# Nanobody mutations at the interface with D-ribose pyranase

The target is D-ribose pyranase from Corynebacterium glutamicum.

Target sequence: MKKSGLLNPDLCYAIARLGHTDTWAVADCGLPIPEHVEIIDLALVFGIPTFEQVLNALKPEVVVEGAVIAEGAPERIREMVDTDVEVVTHEELKAQLAECAFVIRTGETTAYANVIFKSGVAF

Starting nanobody, numbered sequentially along the chain: EVQLVESGGGLVQPGGSLTLSCAASGFTGSIDLMAWYRQAPGKKRELVAFILSDGRTRYMDSVKGRFTISRDNAKNSVYLQMNSLRAEDTAVYYCAADIEGLPDFSWGQGTLVTVSS

All structures and binding effects described here are computed predictions, not laboratory measurements.

## The CDR3 loop and CDR2 side chains

If the binder is given F105M, it will likely bind the target worse. In CDR3, F105 rests against K94 and A95 on a target helix, whereas the methionine design cannot be placed reliably. A flexible chain may fit this surface less well than a ring, though no contacts are available to confirm it. The starting design remains the running best.

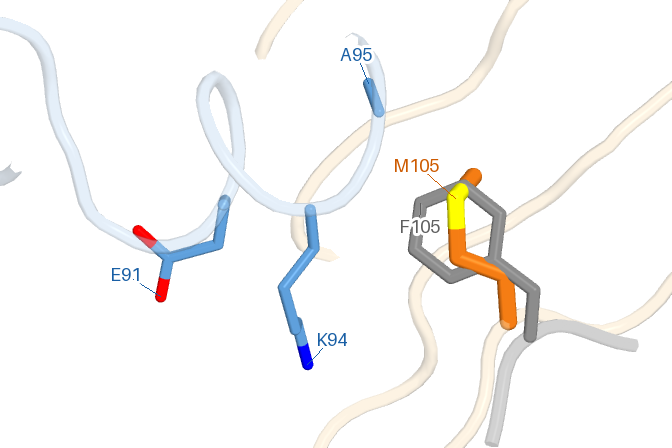
F105M, with the old side chain in gray, the new one in orange, and target E91, K94 and A95 in blue. Dashes in these pictures mark polar contacts in a single prediction; only those that persist from model to model count as bonds in the text.

R58K with G101D appears beneficial to predicted binding. In CDR2, R58 forms a salt bridge with target E86, and the lysine reaches target E92 as well, a good match for this acidic patch. Position 101 in CDR3 makes no lasting contact before or after. The added bridge is a plausible cause, but neither mutation is tested alone. Both enter the running best.

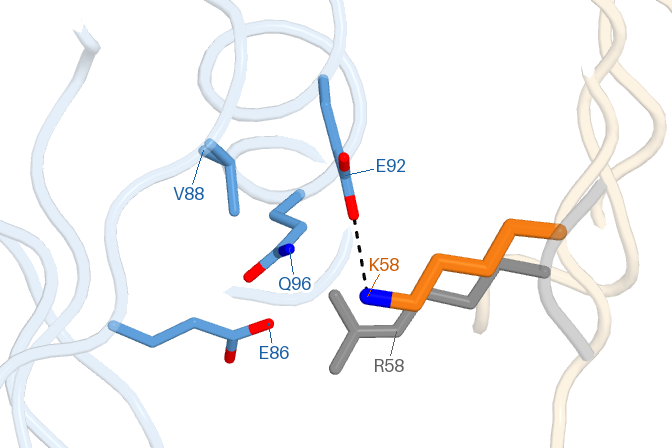
R58K near target E86, V88, E92 and Q96.

The predicted binding outcome for D104V, compared with the running best, is a wash. D104 in CDR3 only grazes P32 in a target loop. Valine settles against that proline, as does binder P103, while binder K58 lies closer against target E92. The added nonpolar contact brings no evident benefit, and the mutation is dropped.

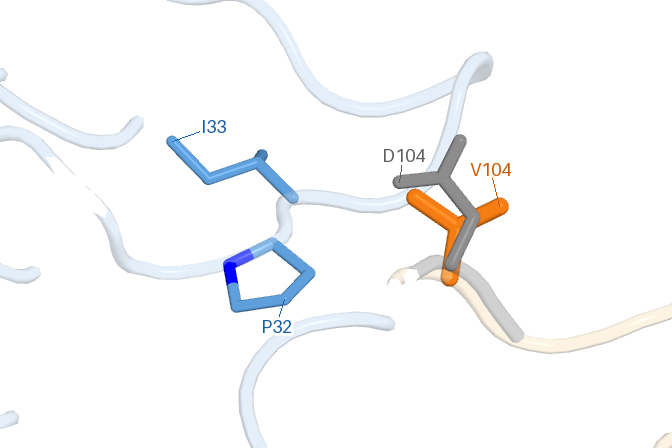
D104V beside target P32 and I33.

R56L with F105L is predicted to be strongly affinity-reducing. Beforehand, R56 in CDR2 brushes target T89 and binder F105 lies against target K94 and A95. Afterwards, the complex has no dependable arrangement. A positive charge and an aromatic ring disappear together, so this design cannot separate their effects, and it is set aside.

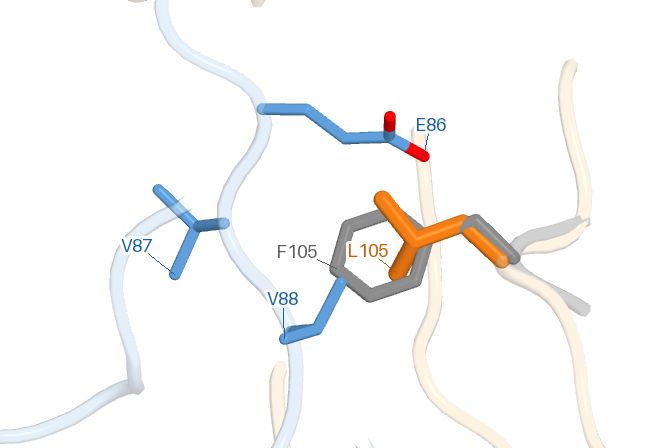
F105L, with the old binder superimposed on the new pose, near target E86, V87 and V88.

With D104E and F105L, binding holds steady, per the model. Glutamate skims target P32 much as aspartate does, and leucine only lightly meets target K94, A95 and A98. The backbone of binder P103 gains a hydrogen bond to target K94, and binder K44 and L47 gain contact with target A101 and Q96, respectively. Binder K58 loses its bridge to target E92. Leucine is tolerated here, which casts suspicion on R56L in the preceding design. The running best is unchanged.

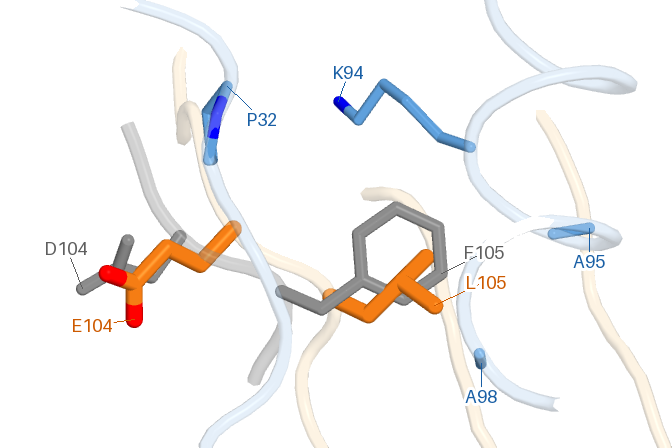
F105L and D104E with target P32, K94, A95 and A98.

Given K58Y and D98E, the binder is expected to bind far worse. Both original residues form salt bridges: K58 with target E86 and E92, and D98 in CDR3 with target K94. Tyrosine removes a charge, while glutamate keeps one but extends its reach. Either could upset the pairing, but the modelled placement is too uncertain to tell. Neither is kept.

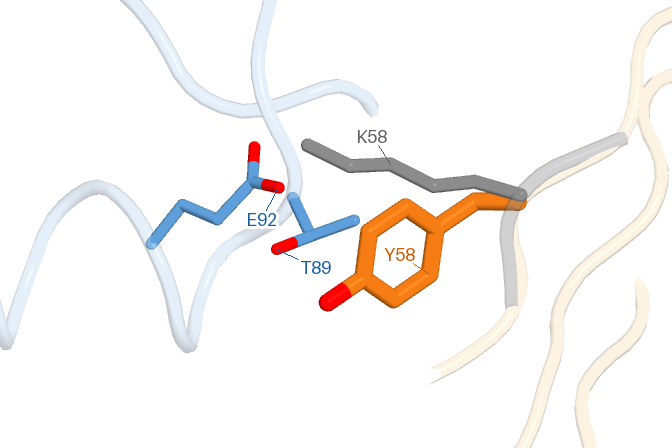
K58Y, with the old binder overlaid on the new pose, near target T89 and E92.

F50K with D104I appears highly detrimental to computed binding. F50 in CDR2 normally leans on target E92, and binder D104 sits at the edge of target P32. The new design finds no convincing position. Since the similar valine is tolerated at 104, loss of the ring at 50 is the likelier cause, despite lysine's apparent suitability for an acidic neighbor. Both mutations are discarded.

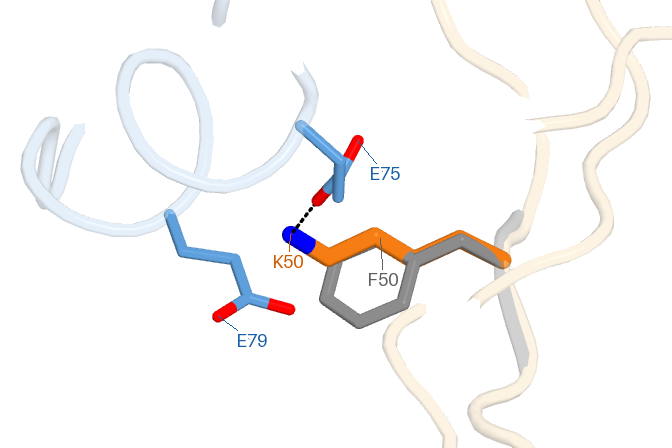
F50K, with the old binder aligned to the new pose, near target E75 and E79.

For D104E alone, the predicted outcome is about level with the running best. The longer side chain lies against target P32, and the binder P103 backbone again bonds to target K94. However, binder K58 loses its bridges to target E86 and E92, and binder L47 loses its packing against target E99. These gains and losses may cancel, and D104 stays.

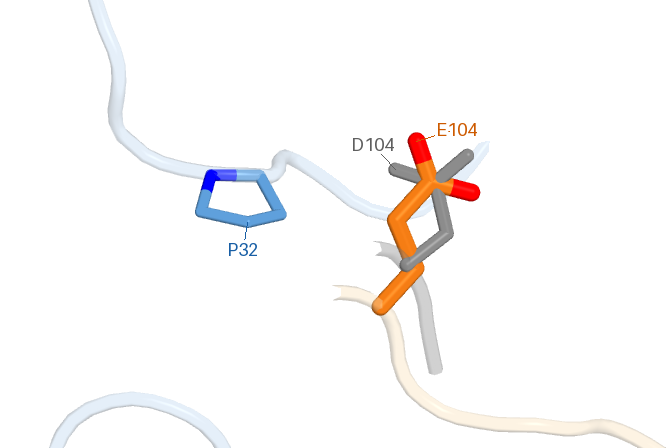
D104E next to target P32.

## Contacts around target T89 and K94

L52E is predicted to be affinity-enhancing. L52 in CDR2 has no stable partner, whereas glutamate hydrogen-bonds to T89 in a target loop, and binder R56 gains a salt bridge with target E92. These polar contacts apparently outweigh the cost of placing a negative charge near target E91 and E92. The mutation joins the running best.

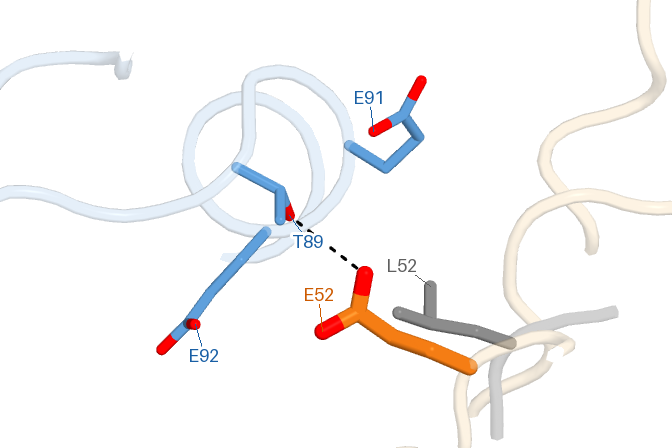
L52E among target T89, E91 and E92.

With T57I and F105L, modelled binding rises slightly. Position 57 in CDR2 has no persistent target contact with either side chain. Leucine touches target K94 and A95 more lightly than phenylalanine does, while the binder P103 backbone gains a hydrogen bond to target K94. A small adjustment of CDR3 may be responsible, but neither mutation can be credited alone. Both are carried forward.

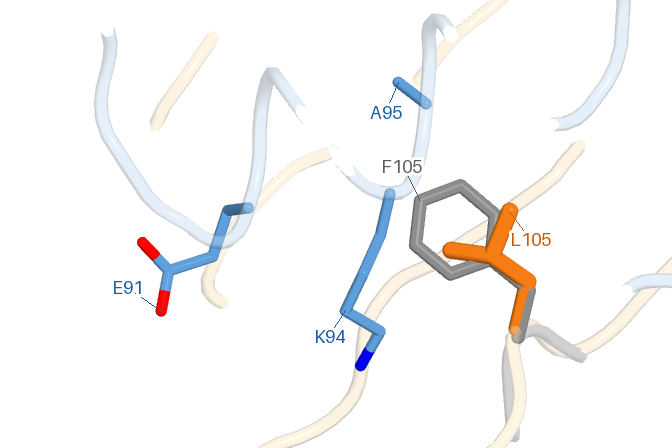
F105L beside target E91, K94 and A95.

If the binder receives P103V, it is predicted to bind worse. Valine preserves this CDR3 position's backbone hydrogen bond to target K94 and adds contact with target P32. Binder K44 gains a bridge to target D22, binder L47 meets target E99, and binder D98 is no longer close to the like-charged target E91. Binder W107, however, loses contact with target P34. These mostly favorable changes do not explain the loss, although proline's rigidity may help shape the loop. P103 is retained.

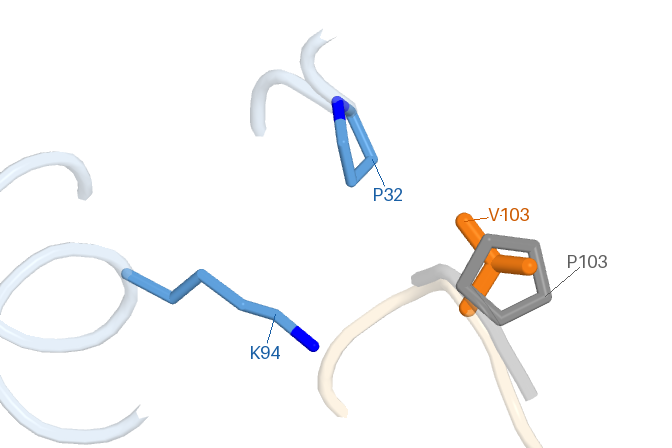
P103V with target P32 and K94.

## The charged face of the target helix

D32N with F50Y appears severely detrimental to predicted binding. In CDR1, asparagine keeps contact with target E91 while removing a charge repulsion. Tyrosine stays against target E92 and adds a hydrogen bond to it. Binder L33, K44 and L47 also gain contacts with target E92, D22 and E99, respectively. Against this, binder K58 loses its packing and salt bridge with target E92, and binder L47 leaves target A95. The new hydroxyl might displace the lysine from its partner, but the mutations are not separated, and neither is kept.

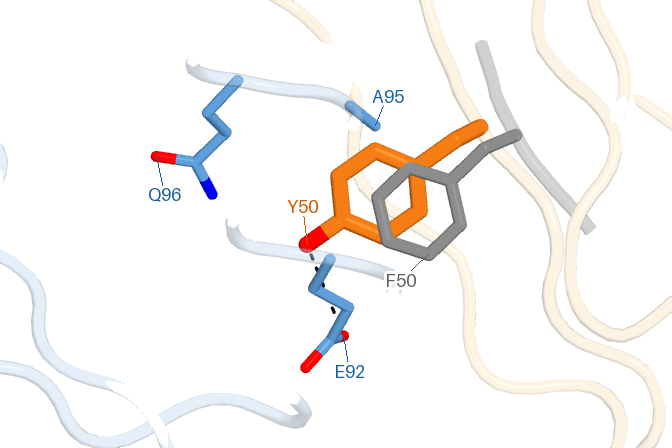
F50Y near target E92, A95 and Q96.

The computed outcome for D98W, relative to the running best, is a large loss. D98 bridges to target K94 despite lying near target E91, and the tryptophan design has no well-defined binding position. Lost charge pairing and added bulk could both contribute. The earlier design containing D98E also fares badly, consistent with a preference for a short acidic side chain. Aspartate stays.

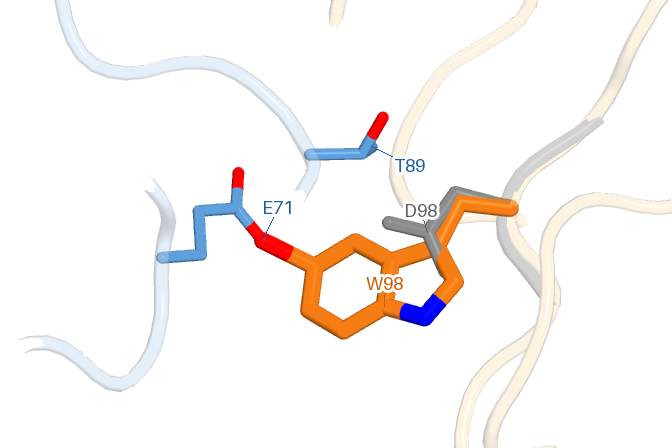
D98W, with the old binder superimposed on the new pose, near target E71 and T89.

D32K is modelled as affinity-enhancing. Aspartate presses against target E91, bringing like charges together. Lysine keeps the contact and replaces the repulsion with a salt bridge, which probably accounts for the gain. This design becomes the running best.

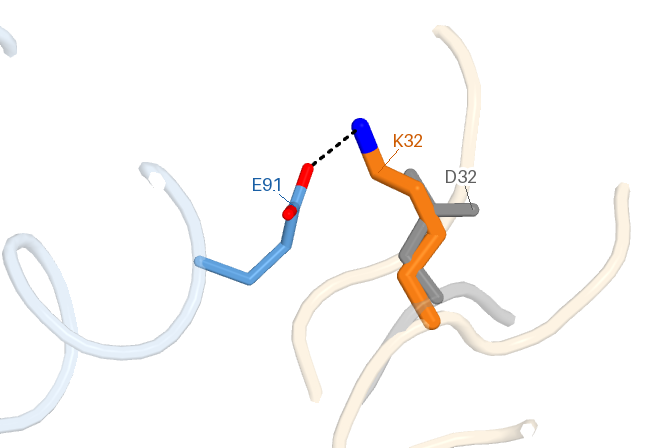
D32K beside target E91.

With K32L and K58N, binding drops sharply, per the model. Leucine still touches target E91 but cannot pair with its charge. The shorter, neutral asparagine loses hold of target E86 and E92. A new contact between binder Y37 and target A95 does not compensate. The lost salt bridges are the likely cause, though each position's share is unknown, and both lysines are retained.

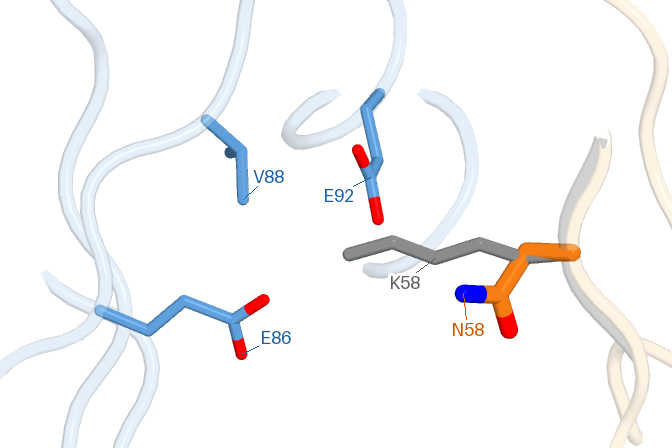
K58N with target E86, V88 and E92.

## The interface as a whole

The best design overall carries D32K, L52E, T57I, R58K, G101D and F105L. It is predicted to bind far better than the starting nanobody, with a confidently modelled interface.

Final sequence: EVQLVESGGGLVQPGGSLTLSCAASGFTGSIKLMAWYRQAPGKKRELVAFIESDGRIKYMDSVKGRFTISRDNAKNSVYLQMNSLRAEDTAVYYCAADIEDLPDLSWGQGTLVTVSS

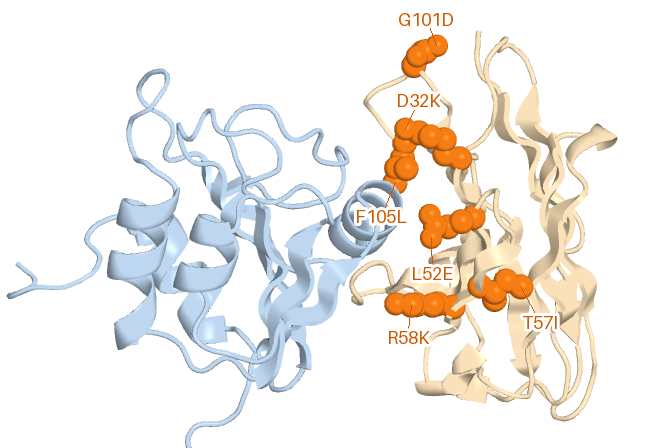
The final complex, with the target in pale blue, the binder in pale orange, and side chains that differ from the start as orange spheres.

The predictions favor a binder that complements the charges on and beside the target helix spanning E91 to E99. Binder K32 pairs with target E91, binder K58 with target E86 and E92, and binder R56 with target E92, while the short, acidic binder D98 pairs with target K94. Hydrogen bonds link binder E52 to target T89, even amid acidic neighbors, and the binder P103 backbone to target K94. Proline is preferred over valine at that position.

Nonpolar and aromatic side chains complete the interface. Binder F50 rests on target E92, binder L33, Y37 and L47 cover the helix, and binder W107, alongside R45, meets the target loop around H36. Of these, only F50 is varied, and both replacements occur in paired designs with much weaker predicted binding.

The predictions argue against neutralizing binder positions 32 and 58 together, adding bulk at 98, or using methionine at 105, where phenylalanine and leucine are both accepted. Less directly, they discourage replacing binder F50 or R56. Extra contact with target P32 brings no predicted gain, so matching charges and hydrogen-bond partners around the helix is the better-supported approach.